# Fitting a minibinder to a GPP34 family phosphoprotein

A surface that mixes greasy and charged side chains poses a chemical problem: a binder must cover the hydrocarbon without leaving polar groups stripped of water and unpaired. The site studied here, formed by helices, strands and loops of a GPP34 family phosphoprotein from Rhodococcus rhodnii, is such a surface.

Target sequence: MAATPTLAEDLLLLLFDPRSGTIAGEGTLFYTLGGAILAELARSGKVTVEGRRVATADTTPPADPFLAEQWERIGARPRSVQTVIAEVGPRLRAPVLDRLVERGDIRLTAISRG

Starting 69-residue minibinder: MKLELTESSRKRKEEREERVFEIFKLAMELQAKPLVDILYKFLKKAGFPGDSKEALRELREKRERRKEE

All structures and outcomes came from computation, and none was measured experimentally. Each variant was built on the best design so far, called the parent, and compared with it. Mutations always refer to the binder.

## The binder's helices and strand

The starting design had no reliable placement on the target, so its residues had no contacts to assign. Variant 1 combined Arg16Lys and Arg19Leu in helix 1 with Ile38Leu and Phe42Tyr in helix 2. It ranked worse and remained unplaced, leaving no contacts to explain why.

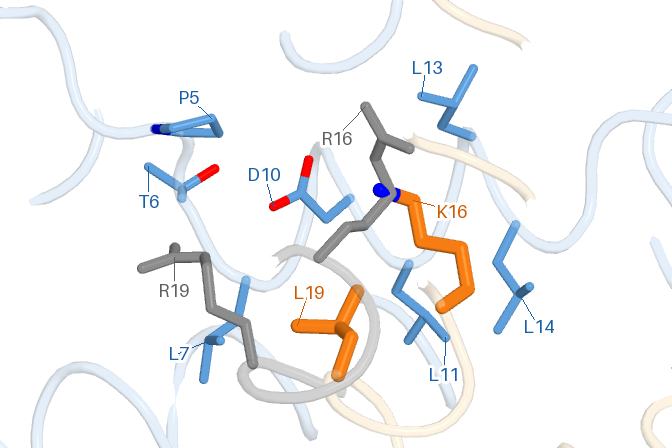
Arg19Leu and Arg16Lys near target Leu7, Asp10 and Leu14, with old side chains in gray, new ones in orange and target residues in blue. In every panel, a dashed line is a polar contact in that particular model; only those that persist from model to model count as bonds in the text.

Variant 2 made the starting design's helix 2 more polar with Leu39Asn. The ranking hardly moved, and the parent stayed. The model did settle on a pose, in which the asparagine touched target Leu11 and Gly35 and hydrogen-bonded to the glycine's backbone.

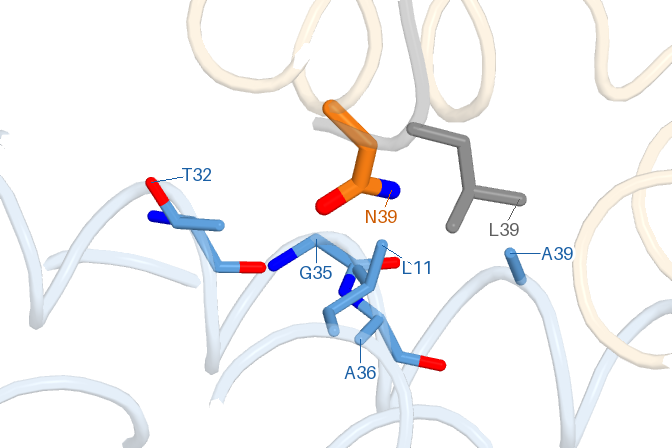
Leu39Asn near target Leu11 and Gly35, with the old binder superimposed on the new pose.

Variant 3 paired Met1Ser at the N-terminus with Ile23Leu in helix 1. It came out level in the prediction and was not kept. It too found a pose, with the serine against target Leu108 and the leucine against target Leu7, Leu11 and Ala36.

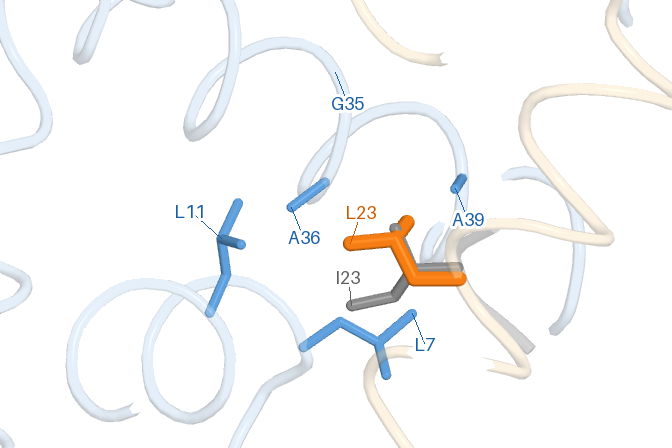
Ile23Leu beside target Leu7, Leu11 and Ala36.

In variant 4, Leu5Tyr enlarged a strand residue and Glu22Leu removed a charge from helix 1. Predicted binding was weaker. With no dependable pose, the cause could not be traced.

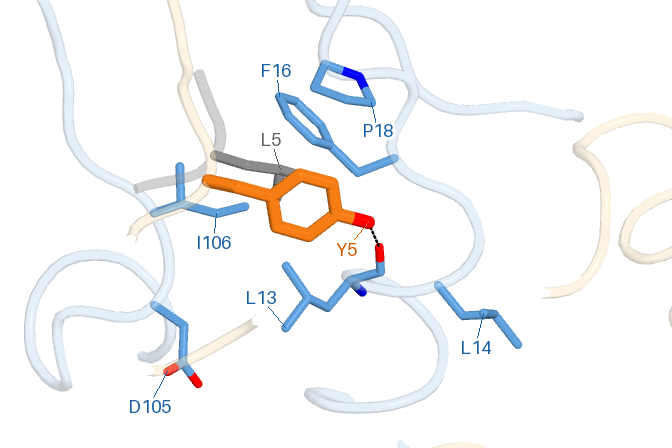
Leu5Tyr near target Phe16, Pro18 and Ile106.

Variant 5 carried Glu4Thr in the strand, Leu26Val and Leu30Ile in helix 1, and Gln31Pro in the following loop. Predicted affinity was essentially unchanged, the placement stayed uncertain, and the parent was retained.

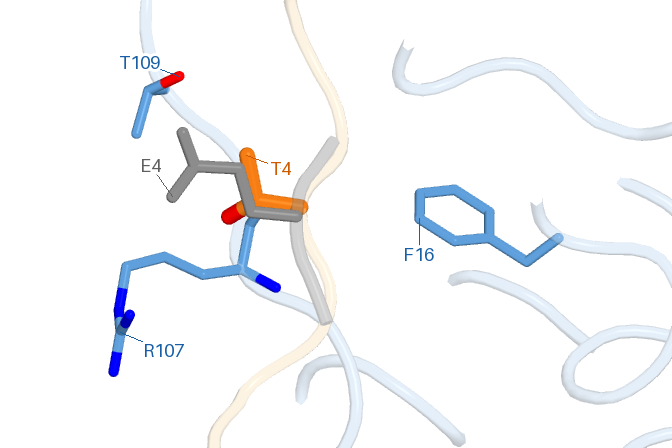
Glu4Thr near target Arg107 and Thr109.

## Around the start of helix 2

Variant 6 introduced Gln31Met in that loop and Pro34Glu early in helix 2. It came out behind in the prediction, again without a trustworthy pose to interpret.

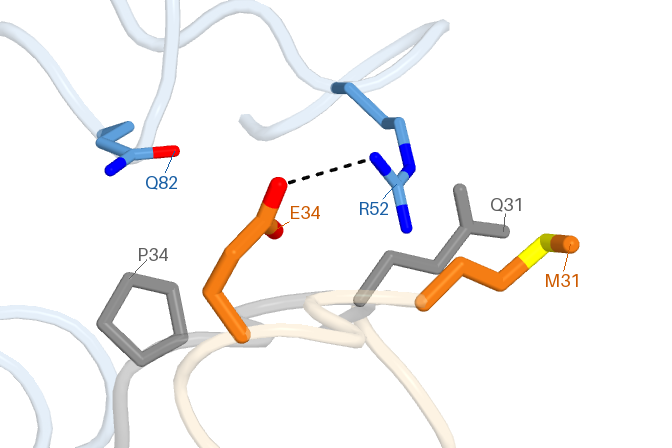
Pro34Glu and Gln31Met near target Arg52 and Gln82, with the old binder superimposed on the new pose.

Variant 7 changed the same proline alone, with Pro34Lys. Predicted affinity rose, and this became the parent. The binder now had a defined pose, with its Lys34 against target Tyr31. Lysine's hydrocarbon stem can lie on an aromatic ring while its charge stays in water, which may explain the gain.

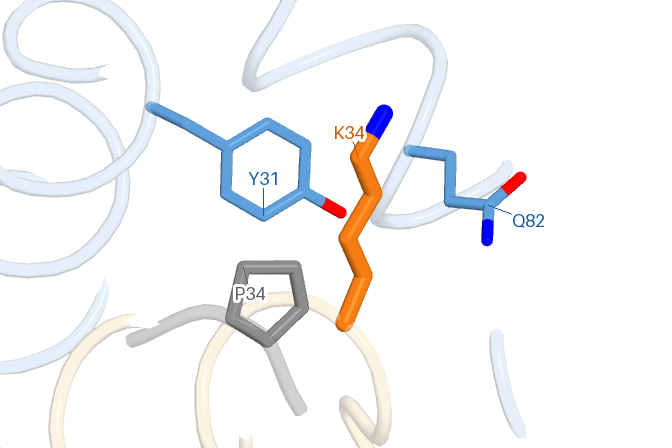
Pro34Lys with target Tyr31 and Gln82.

## The helical faces and their flanks

Variant 8 combined Arg12Leu in helix 1 with Gly47Ile in the loop after helix 2. The arginine had rested on target Pro5, close to the like charge of target Arg103, while the glycine had no consistent partner. This variant ranked far worse and lost its defined pose. The arginine's reach may have mattered more than the repulsion, though the branched isoleucine could also have strained the loop.

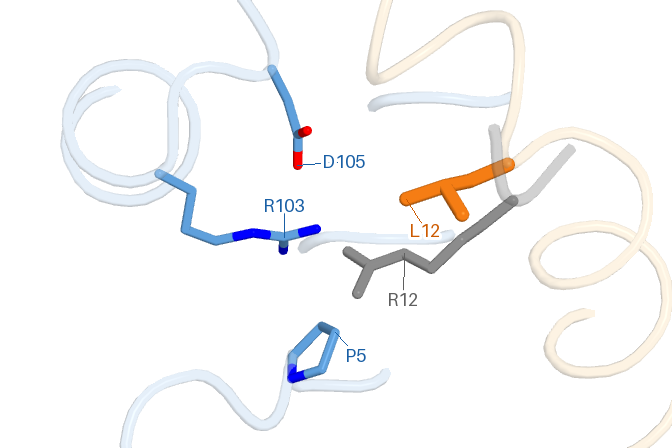
Arg12Leu near target Pro5, Arg103 and Asp105.

Variant 9 made Met1Glu and Phe42Ser. The methionine had touched target Leu108, and the phenylalanine target Leu15 and Ala24. It came out ahead in the prediction and replaced the parent. Both new side chains only grazed the target, but binder Leu43 and Ala46 now reached target Leu15. Removing the bulky ring perhaps let helix 2 settle differently, although neither mutation was tested alone.

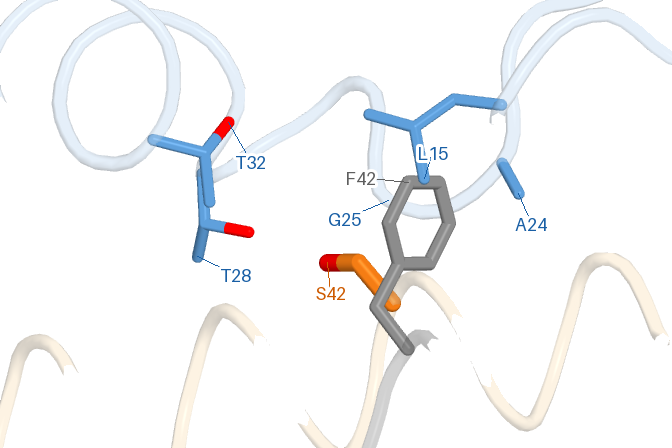
Phe42Ser among target Leu15, Ala24, Thr28 and Thr32.

Variant 10 enlarged four residues through Ser9Tyr, Ala32Leu, Leu35Arg and Leu39Phe. On the target, the serine had touched Asp105, the alanine had brushed Val81, binder Leu35 had covered Tyr31 and Gly35, and binder Leu39 had met Leu11 and Thr32. Predicted affinity fell sharply, and no reliable pose survived. Crowding was a plausible cause, since helices meeting at a glycine leave little spare room.

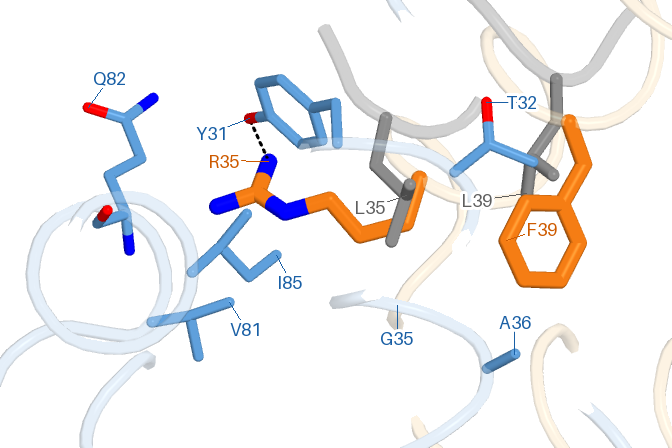
Leu39Phe and Leu35Arg facing target Tyr31, Thr32 and Gly35.

Variant 11 exchanged basic residues with Arg16Lys and Lys34Arg. Binder Arg16 had lain on target Leu13 and Leu14 and formed a salt bridge with target Asp10, while binder Lys34 lay on target Tyr31. The variant ranked worse and was dropped. Both positions kept their neighbors, but the salt bridge vanished, and binder Arg12 left target Pro5. Arginine's forked head can give a carboxylate two hydrogen bonds, so its loss at position 16 was a likely, though not isolated, cause.

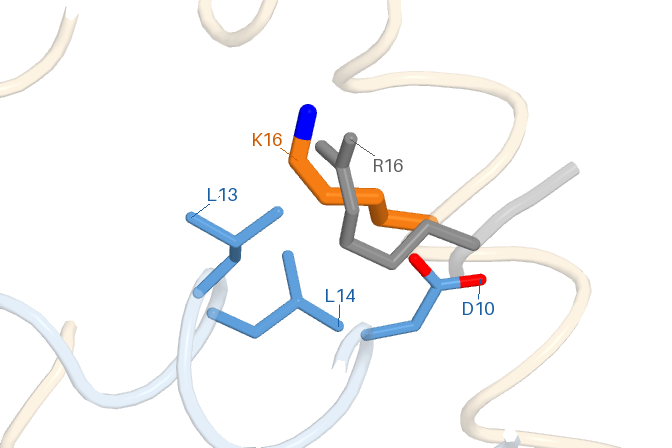
Arg16Lys beside target Asp10, Leu13 and Leu14.

## The strand, helix 2 and the adjoining loop

Variant 12 brought together Glu1Ser, Glu4Lys, Ile38Asn and Arg63Tyr. Binder Glu1 had skimmed target residues 108 to 111, and binder Glu4 had held target Arg107 by both a backbone hydrogen bond and a salt bridge. The isoleucine had covered target Thr28, Tyr31 and Thr32, while the arginine, in helix 3, had no lasting contact.

Predicted binding was stronger, and all four mutations were carried forward. The serine met target Leu108, the asparagine kept only target Thr28, and the tyrosine stayed clear. The lysine preserved the backbone bond and touched target Thr109, but put a like charge near target Arg107. These contacts did not readily explain the gain, but suggested that the salt bridge was dispensable.

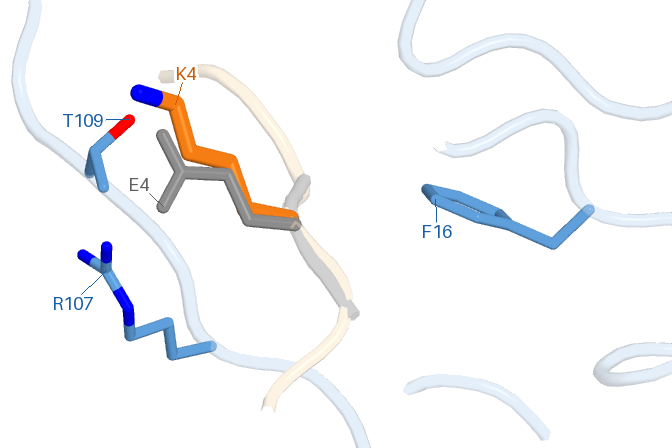
Glu4Lys alongside target Arg107 and Thr109.

Variant 13 altered helix 2 with Lys33Glu and Leu35Val. The lysine had no regular target partner, whereas the leucine spanned target Tyr31 and Gly35. It ranked better and became the parent. The glutamate made no lasting contact, the valine touched only target Gly35, and binder Asn38 picked up target Tyr31. Other contacts shifted around target Leu14. A shorter side chain opposite the glycine may have eased the fit, though the charge reversal could have contributed.

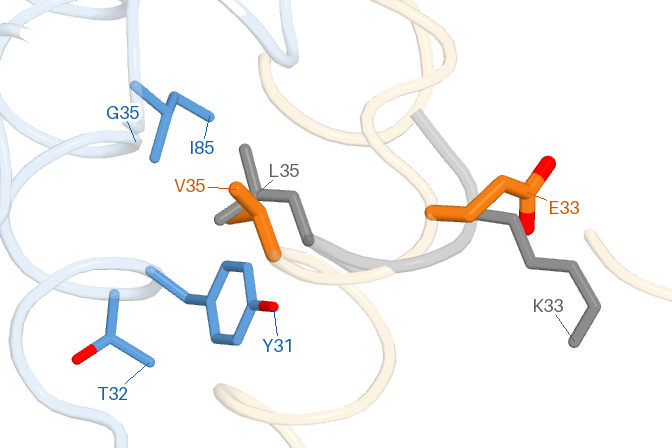
Leu35Val and Lys33Glu with target Tyr31, Thr32 and Gly35.

Variant 14 changed the loop after helix 2 with Gly47Tyr and Phe48Ile, neither old residue having a persistent contact in this parent. Predicted affinity rose, and both were kept. The tyrosine lay across target Asp17, Pro18 and Arg19, the isoleucine reached target Leu14, and binder Leu5 gained target Ile106. The loop probably added useful buried surface. A flat ring with a hydroxyl may suit this partly polar rim better than the isoleucine tried at position 47, though both came with other mutations.

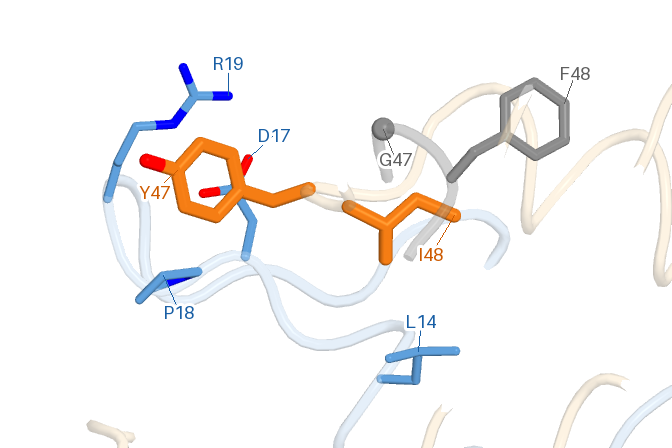
Gly47Tyr and Phe48Ile near target Leu14, Asp17, Pro18 and Arg19.

## The strand and the start of helix 1

Variant 15 combined Leu5Val and Ser9Ala. The leucine had nestled against target Phe16, Pro18 and Ile106, and the serine against target Asp105. Predicted binding was much weaker, so the parent stood. The valine touched target Leu13 and Phe16 but missed the proline and isoleucine. The alanine still met target Asp105, yet binder Ser8 lost its hydrogen bond to that residue. Either the shorter hydrophobic side chain or the missing hydroxyl could have been responsible.

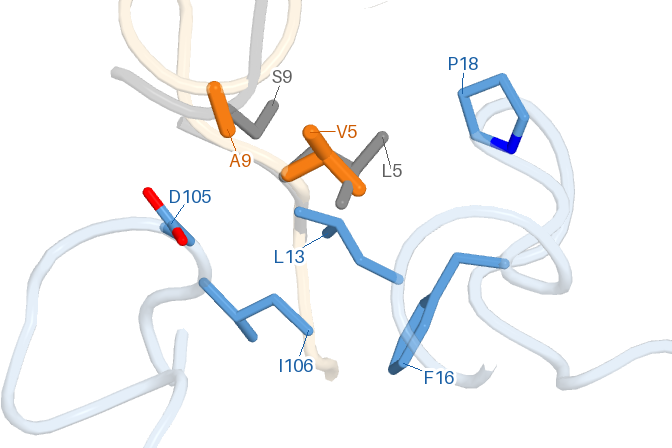
Leu5Val and Ser9Ala with target Leu13, Phe16, Pro18, Asp105 and Ile106.

Variant 16 paired Leu3Val with Ser9Ala. This leucine had sat among target Phe16, Leu97, Ile106 and Leu108, with the serine again at target Asp105. It came out far behind in the prediction and was discarded. The valine fell short of target Leu97, binder Leu5 slipped off target Ile106, and the hydrogen bond from binder Ser8 again disappeared. Because both valine variants shared Ser9Ala, that mutation may explain much of each loss, and neither leucine was shown to be essential.

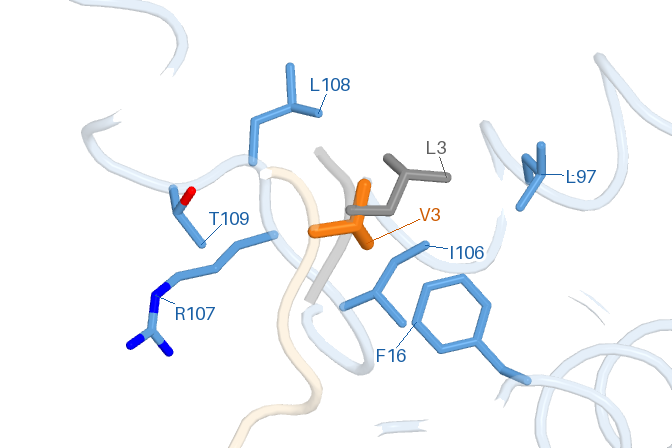
Leu3Val among target Phe16, Leu97, Ile106 and Leu108.

## What this target wants from a binder

The best design was variant 14, which ranked far better than the start and had a confidently modelled interface.

Final sequence: SKLKLTESSRKRKEEREERVFEIFKLAMELQAEKVVDNLYKSLKKAYIPGDSKEALRELREKYERRKEE

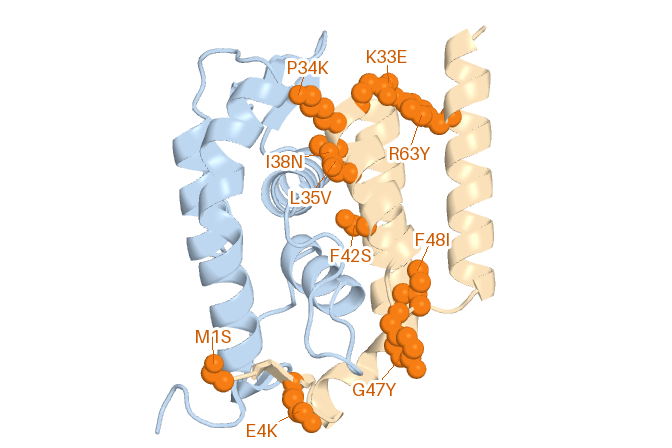
The final complex, with the target in pale blue, the binder in pale orange and side chains that differ from the start as orange spheres.

The predictions favored a binder whose residues 2, 4 and 6 paired backbone to backbone with target Thr109, Arg107 and Asp105. Between them, leucines at 3 and 5 covered the hydrophobic patch around target Phe16 and Ile106, followed by small polar serines at 8 and 9 beside target Asp105.

On helix 1, the favored design placed arginines at 12, 16 and 19 around target Asp10, a glutamate at 22 opposite target Arg43, and aliphatic residues at 20 and 23 over target Leu7, Leu11 and Leu14. Helix 2 fared best with lysine at 34 on target Tyr31, leucine at 39 on target Leu11, and compact residues at 35, 38 and 42. In the next loop, tyrosine at 47 and isoleucine at 48 extended the interface over target Pro18 and Leu14.

The predictions disfavored variants that added bulk along helix 2, replaced the binder's Arg12 or Arg16, or shortened a strand leucine while removing the hydroxyl at position 9. Each of these cautions rested on mutations made in combination.